# Exploring a minibinder for an mRNA interferase

The target is an mRNA interferase from Microbacteriaceae, possibly one domain of a longer protein. The binding site combines a largely hydrophobic surface with charged side chains and a loop that offers backbone hydrogen bonds.

Target sequence: MISRGDICWADLGPVIDHAPAKRRPVVVVQSDIFTHTSIGTIVVVAMSSKLGRARLRGTVFVPKSISGLERDSMVVPTEIITVDRSRMGQPVGRLPRPLLDELDAGLRLVLNL

Starting minibinder, 72 residues long: QFDEMVRTLTPPDENGLYKLYIIFVKDKEAKEKLKKLIKETGDVEAAAKQFKSSGNPFKMYVSEGDPEYFMN

Predicted structure:
Amino acid sequence: MISRGDICWADLGPVIDHAPAKRRPVVVVQSDIFTHTSIGTIVVVAMSSKLGRARLRGTVFVPKSISGLERDSMVVPTEIITVDRSRMGQPVGRLPRPLLDELDAGLRLVLNL
Amino acid sequence: QFDEMVRTLTPPDENGLYKLYIIFVKDKEAKEKLKKLIKETGDVEAAAKQFKSSGNPFKMYVSEGDPEYFMN
Repeated sequence: MISRGDICWADLGPVIDHAPAKRRPVVVVQSDIFTHTSIGTIVVVAMSSKLGRARLRGTVFVPKSISGLERDSMVVPTEIITVDRSRMGQPVGRLPRPLLDELDAGLRLVLNL
Repeated sequence: QFDEMVRTLTPPDENGLYKLYIIFVKDKEAKEKLKKLIKETGDVEAAAKQFKSSGNPFKMYVSEGDPEYFMN
């Protein structure tokens, strides 16, 4: 069951581009009360291993030993994506509470909430 | 269970990169205790060992890299 704070692989390839290399890790930020229904979409935030993005306000650094991914990554709160459920893999990791709290703060900053 | 964290960047020894320590702790009281120990000892790993010896649970993660990579 996919829940808020889970790290999943998502197929983000564009509709007109058939390249399978558009698979990216994402953090689920959609509320569980929506995700744990038959709703067909999940709101996520993209992760990136391109570490120059660590200088952007609101990004969250996640070591590979925490995420379980192959590389150290950042959660990039400006990259909010709605993903069809059929394009989401099962959870491969989970953000610990303190890092999810930082992501929440980053999202509030980005969205002016 | 771990609701707080201490994040600290230390300069490298002569042969290494900068080290980023992320240490998850139980609560705000534990966070402040660990921050004080780090300041007093000047050594994150020695402080964490002392913190553990005082009966304080934690999880510590270390990453090495360029400081620009860790700055936000």

The binder meets this site with three strands and its C-terminal loop. On the first strand, M5 lies against target P98, L99 and E102, while D3 and R7 form salt bridges to target R97 and E102, respectively. On the second, L20 meets target F61, I22 meets target P63, and F24 nestles among target I66, P96, P98 and L99. The third sets Y61 against target S65 and I66, and S63 against target F61. In the loop, Y69 touches target L51, F70 touches target F61, and N72 hydrogen-bonds to target T59.

All structures and effects on binding here are a prediction model's judgments, not measurements. Each step makes substitutions in the template, the best design so far.

## E4R/M5F/F24R

What happens when the first two strands take on two arginines and a phenylalanine? By the model, E4R/M5F/F24R is far less likely to bind than the starting design, which remains the template.

The variant has no reliable placement on the target. F24R puts a charge where a ring sat among hydrophobic residues, and M5F puts a rigid ring where a flexible chain met target P98, L99 and E102. Either could be costly, and E4R may contribute, although E4 only grazes target P98.

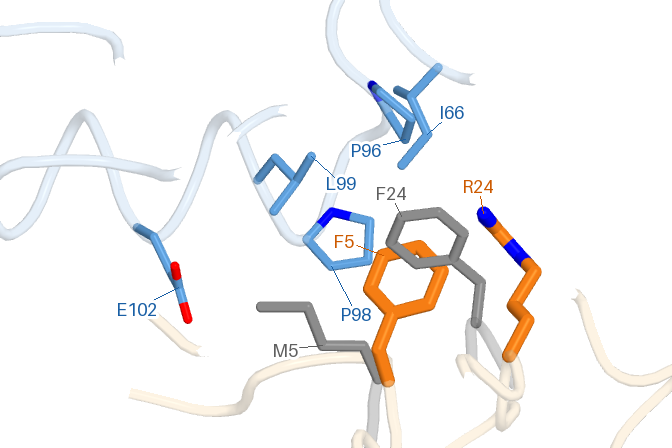
F24R and M5F laid onto the template's pose near target I66, P96, P98, L99 and E102, with old side chains gray, new ones orange and target residues blue. Each close-up shows one of several predicted models, with close polar atoms joined by dashes; the discussion ignores those that don't recur across predictions.

## D3H/L20Y/F70R

How about spreading substitutions across two strands and the terminal loop? D3H/L20Y/F70R makes predicted binding far less likely and is dropped.

The model cannot place this variant with confidence. D3H gives up the negative charge that pairs with target R97, while L20Y and F70R bring a hydroxyl and a charge to positions that cover target F61. That ring plausibly prefers nonpolar neighbors, but the effects cannot be separated.

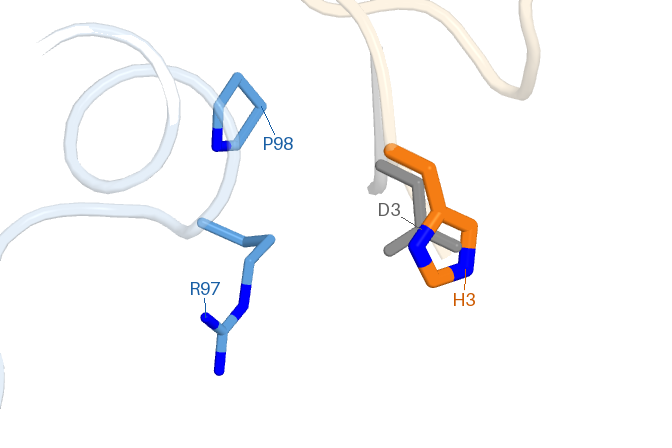
D3H beside target R97 and P98.

## R7D

What does reversing a charge on the first strand do? With R7D alone, the model finds binding far less likely, so the template keeps its arginine.

R7 forms a salt bridge with target E102. Aspartate is shorter and would face that glutamate with a like charge. No dependable complex emerges, but trading attraction for repulsion is a natural explanation.

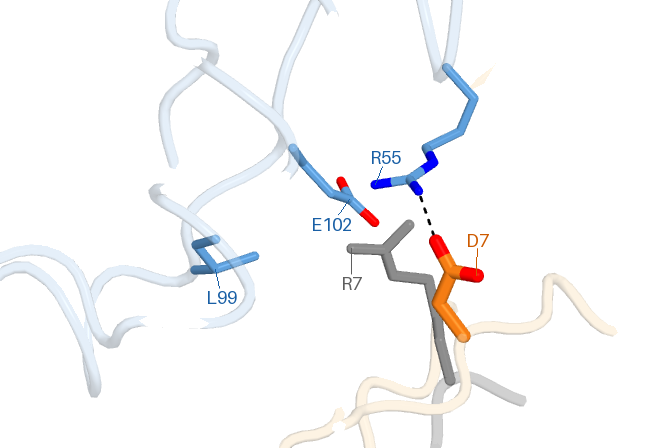
R7D with target R55, L99 and E102.

## Y61R/N72D

Do charged side chains suit the third strand and the last residue? Y61R/N72D is less likely to bind, by the model, and is set aside.

Its position on the target is uncertain. Arginine replaces the ring resting on target S65 and I66, and aspartate lacks the side-chain hydrogen-bond donor that asparagine can offer target T59. Either could account for the decline.

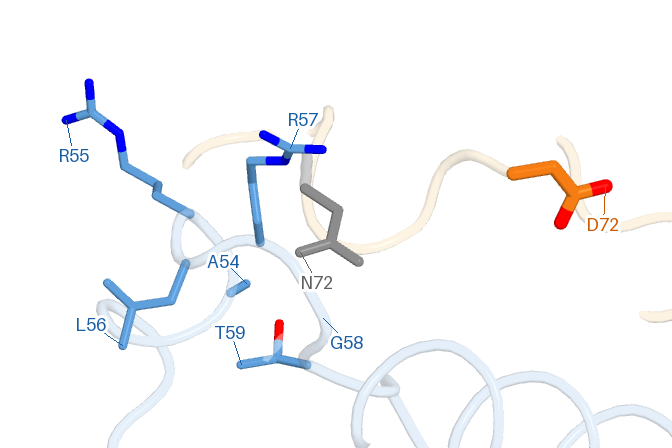
N72D laid onto the template's pose, beside target A54 through T59.

## F2Y

Does an added hydroxyl near the binder's N terminus matter? The model rates F2Y more likely to bind, and this variant becomes the template.

Both the old and new rings only brush target R97 and P98, so local contacts do not explain the gain. Elsewhere, binder I22 now reaches target I66, which may reflect a small shift in how the sheet sits.

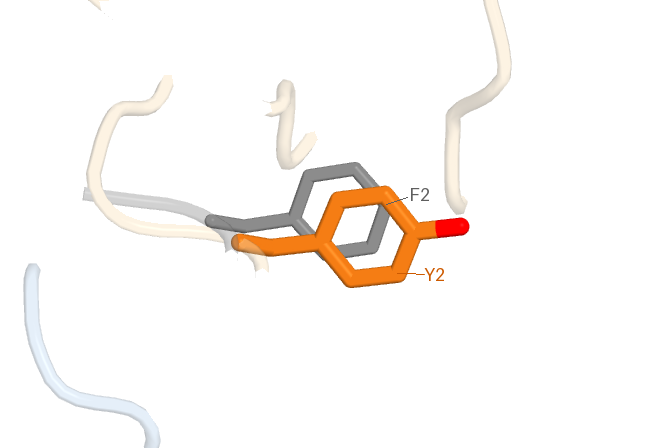
F2Y, with no target residue close enough to be drawn.

## R7H/S63A

What comes of a histidine on the first strand and an alanine on the third? R7H/S63A is predicted to be far less likely to bind than the new template, which stays.

No confident complex forms. Histidine is shorter than arginine and mostly neutral, making it a poor salt-bridge partner for target E102. That reading agrees with R7D, though S63A also alters a residue touching target F61.

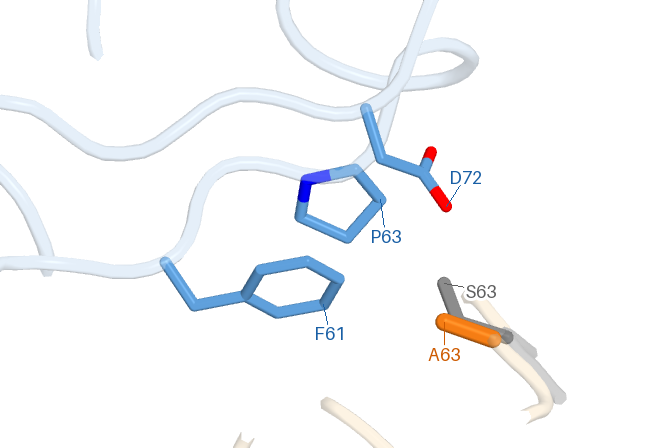
S63A near target F61, P63 and D72.

## I22Q

How does a polar amide fare on the second strand? I22Q lowers the modelled likelihood of binding and is not kept.

Isoleucine contacts target P63 and I66, whereas glutamine holds only P63. Binder M5 also loses touch with target E102. A branched hydrocarbon probably fits this nonpolar patch better than an amide that needs hydrogen-bond partners.

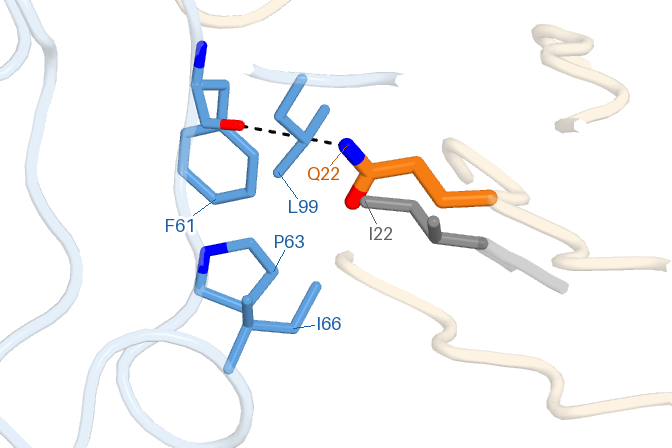
I22Q among target F61, P63, I66 and L99.

## I22A

And a small nonpolar residue at the same position? By the model, I22A is far less likely to bind, so isoleucine stays.

This time the binder has no convincing placement. A methyl group is probably too short to span target P63 and I66. Together with the milder decline for glutamine, this suggests that the position needs bulk as well as hydrophobicity.

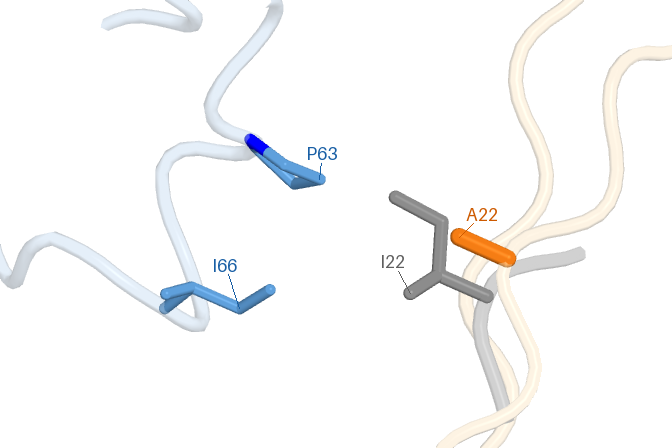
I22A facing target P63 and I66.

## S53A/G65V/Y69I

What if the second helix, third strand and terminal loop each receive an aliphatic side chain? S53A/G65V/Y69I comes out more likely to bind in the model, and all three substitutions join the template.

V65 reaches target F61, where glycine had no lasting contact. I69 retains tyrosine's contacts with target L51 and A54, and exchanges target G52 for F61. Binder S63 leaves that ring, and position 53 stays off the interface. Better nonpolar cover for target F61 is a plausible cause, though no substitution is tested alone.

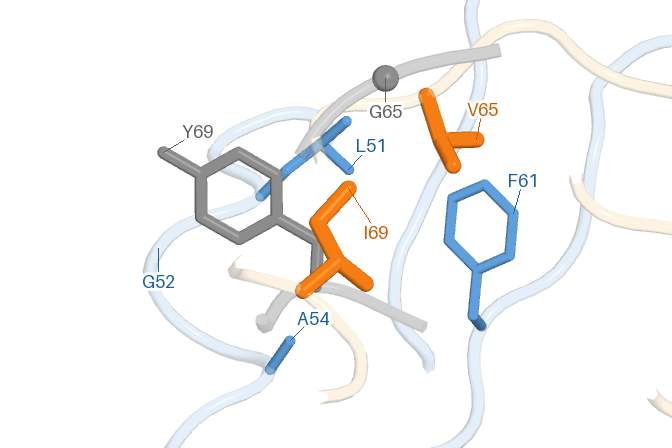
Y69I and G65V with target L51, G52, A54 and F61.

## K36A/D66P

What follows from removing a charge in the first helix and another in the terminal loop? Predicted binding becomes more likely with K36A/D66P, and the pair is carried forward.

P66 rests against target L51, whereas aspartate had no steady partner, and binder N72 regains hydrogen bonds to target T59 that the previous template lacked. Proline may both add nonpolar surface and stiffen the loop. Position 36 makes no stable contact either way, but an indirect contribution remains possible.

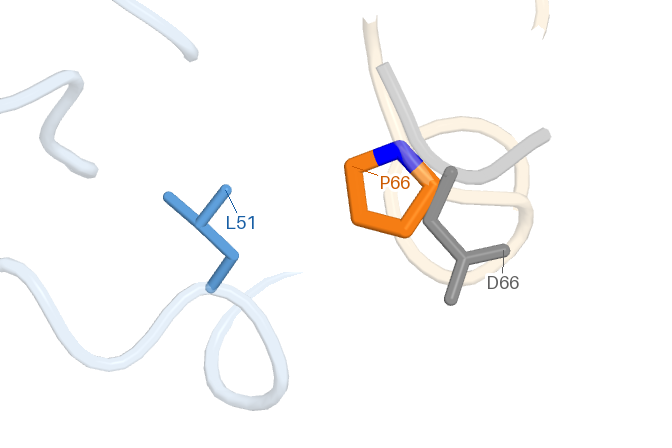
D66P next to target L51.

## M5L/S54L/M71P

Can leucine and proline stand in for two methionines, alongside a new leucine in the second helix? The model judges M5L/S54L/M71P far less likely to bind, leaving the template unchanged.

L5 keeps target P98 and L99 but misses E102, and P71 gives up methionine's contact with target R55. Binder I22 also loses target I66, and N72 loses its hydrogen bonds to target T59. Position 54 remains off the interface. With so much changing, this step cannot single out a cause.

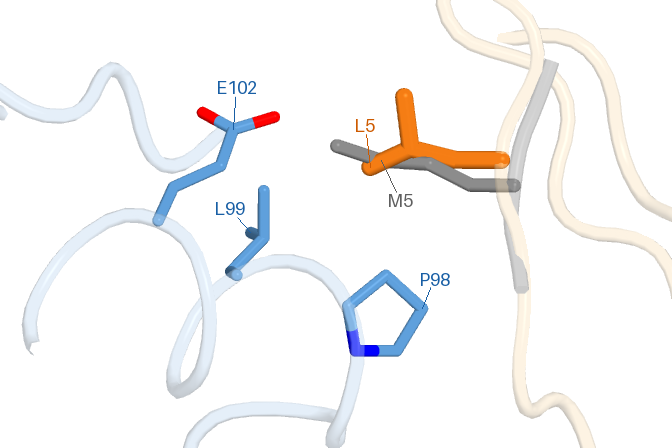
M5L against target P98, L99 and E102.

## M5L/E68D/M71P

What if those methionine substitutions come with a shorter acid in the loop? M5L/E68D/M71P is also far less likely to bind, by the model, and is discarded.

D68 trades glutamate's contact with target G52 for a salt bridge to target R55, and binder S63 returns to target F61. However, L5 again misses target E102, P71 makes no steady contact, I22 loses target I66, and P66 loses target L51. The new salt bridge apparently cannot offset the lost packing.

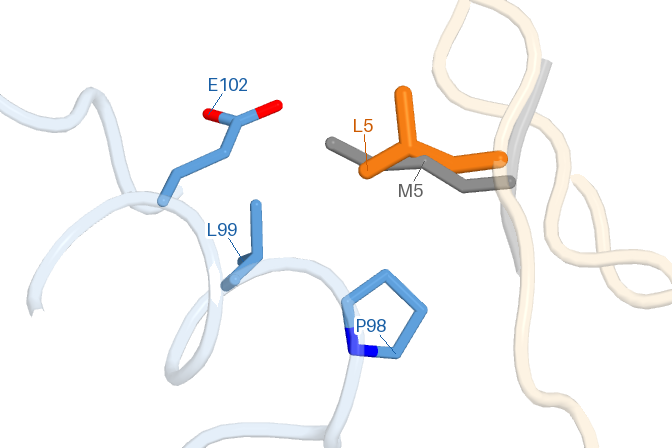
M5L beside target P98, L99 and E102.

## K59A/M71P

How does the loop proline behave with an alanine on the third strand? K59A/M71P leaves the predicted likelihood of binding about the same, and the template is retained.

Position 59 has no stable contact before or after. P71 loses target R55 and only skims target A54, while N72's hydrogen bonds to target T59 disappear. These contacts seem dispensable here, which points toward M5L in the two preceding steps.

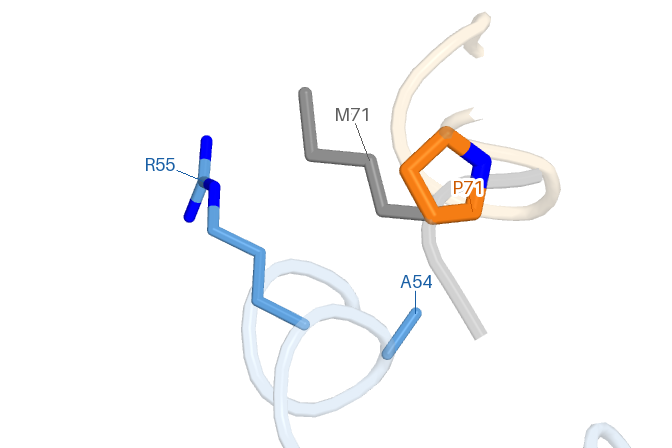
M71P near target A54 and R55.

## I22Q/M71P

What does that proline do alongside glutamine on the second strand? Binding is less likely for I22Q/M71P, according to the model, so neither is adopted.

As with I22Q alone, Q22 holds target P63 but not I66, and M5 loses target E102. P71 leaves target R55 and N72 no longer bonds to target T59, while S63 regains target F61. The resemblance to the single substitution suggests that glutamine drives the decline.

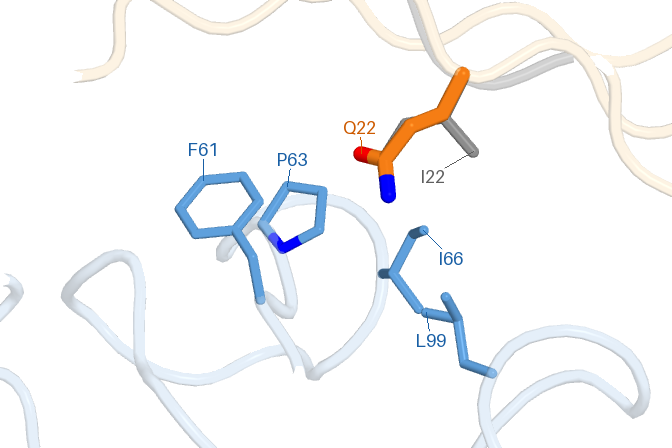
I22Q with target F61, P63, I66 and L99.

## M5L/K31A/M71P

How do the methionine substitutions fare with an alanine in the first helix? The model makes M5L/K31A/M71P far less likely to bind, and the template stands.

There is no trustworthy complex to inspect, and K31 has no steady target contact in the template. M5L is the likeliest culprit, although it is never isolated. Branched leucine may be unable to follow methionine's longer path across target P98 and L99 to E102.

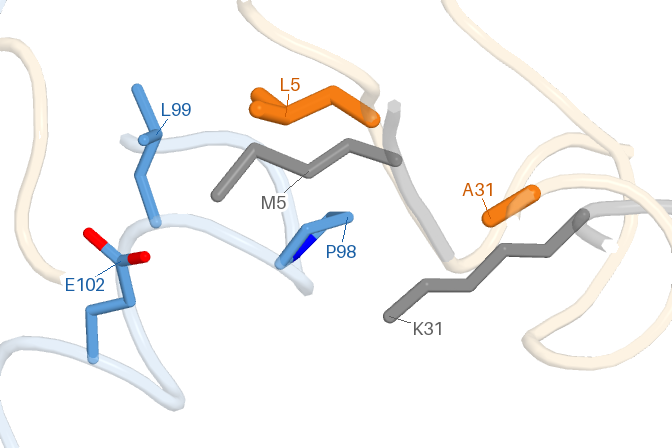
M5L and K31A laid onto the template's pose, with target P98, L99 and E102.

## I22Q on the current template

What does glutamine alone do now that the template carries V65, P66 and I69? I22Q is again less likely to bind in the prediction and is passed over.

Q22 only grazes target F61, P63, I66 and L99, where isoleucine sat firmly against P63 and I66. M5 loses target E102, and N72 loses its bond to the backbone of target T59. The added packing elsewhere does not seem to relieve the need for isoleucine.

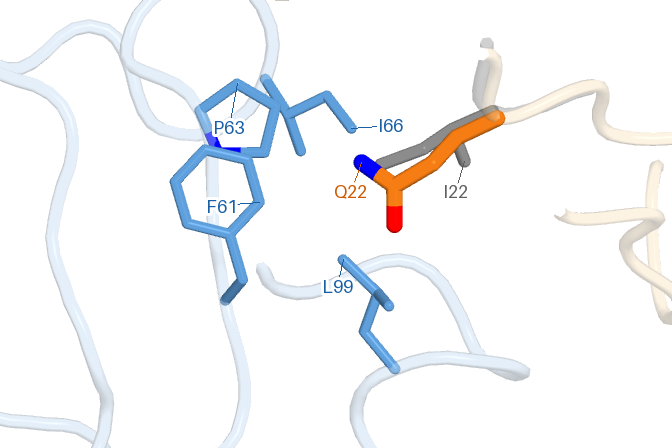
I22Q surrounded by target F61, P63, I66 and L99.

## I22Q/V44P

Does a proline in the second helix change how glutamine fares? By the model, I22Q/V44P is less likely to bind than the template, which is kept.

Position 44 has no lasting target contact as either residue. Q22 merely brushes target F61, P63 and L99, while M5 slips from target E102 and P66 from target L51. The recurring loss at M5 suggests that position 22 helps seat the first strand too.

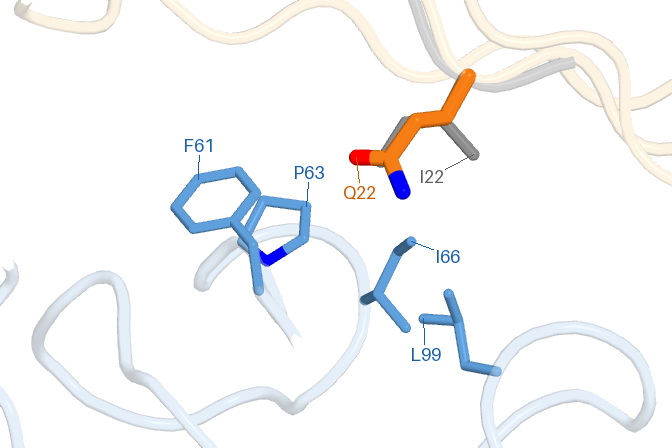
I22Q near target F61, P63, I66 and L99.

## E29A/M71P

What about pairing the loop proline with one less acid in the first helix? E29A/M71P is about as likely to bind as the template, by the model, and does not replace it.

Position 29 stays clear of the target. P71 loses target R55, and N72 loses its hydrogen bonds to target T59. As with K59A/M71P, the very end of the binder appears able to loosen at little cost.

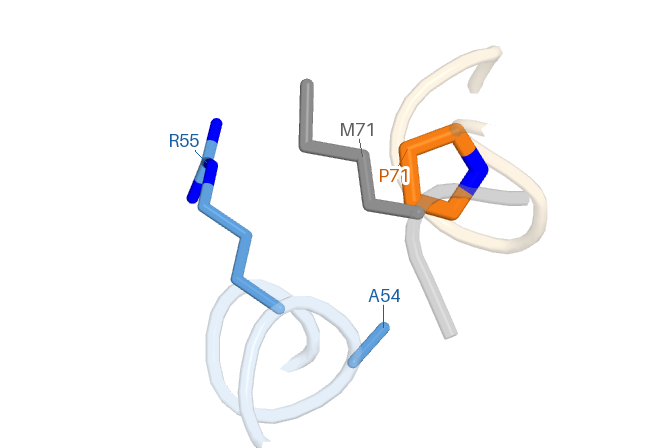
M71P beside target A54 and R55.

## D3S/E4R/N72F

What happens when both ends of the chain change together? D3S/E4R/N72F makes modelled binding far less likely and is not carried forward.

The model finds no secure placement. Phenylalanine cannot reproduce the side-chain hydrogen bonding of N72, which touches target A54 and bonds to target G58 and T59, and its ring may crowd that loop. D3 and E4 make only glancing contact in this template, but replacing them makes the binder more positive near target R97. Either end could be responsible.

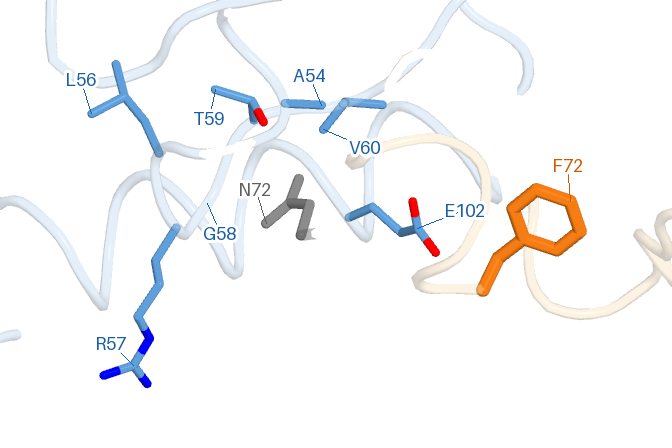
N72F laid onto the template's pose, with nearby target residues including A54, G58 and T59.

## The resulting design

The best design carries F2Y/K36A/S53A/G65V/D66P/Y69I. By the model, it is far more likely to bind than the starting design, and its interface is predicted with confidence.

Final sequence: QYDEMVRTLTPPDENGLYKLYIIFVKDKEAKEKLKALIKETGDVEAAAKQFKASGNPFKMYVSEVPPEIFMN

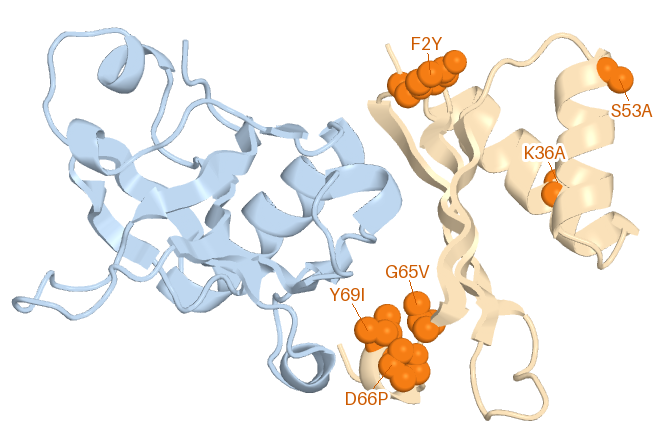
The whole final complex, with the target pale blue, the binder pale orange and side chains that differ from the start shown as orange spheres.

## What this target wants from a binder

The predictions favor a broad hydrophobic face on the binder's sheet. Position 22 needs a bulky nonpolar side chain such as isoleucine to span target P63 and I66. Position 5 appears to prefer long, flexible methionine across target P98, L99 and E102, and position 7 favors arginine's positive charge opposite target E102. Binder L20, F24 and Y61 complete the face, though their replacements are only tested in combinations.

Around target F61 and L51, the predictions favor compact nonpolar residues, supplied by binder V65, P66 and I69. Tyrosine is preferred to phenylalanine at position 2, for reasons its own contacts leave unclear. Binder M71's contact with target R55 and N72's hydrogen bonds to target T59 look optional, although both combinations that replace N72 lower the predicted likelihood of binding.

The clearest things to avoid, by the model, are an acid at position 7 and a small or polar residue at position 22. Combinations that replace M5 or put arginine in place of the interface's aromatic residues also fare poorly.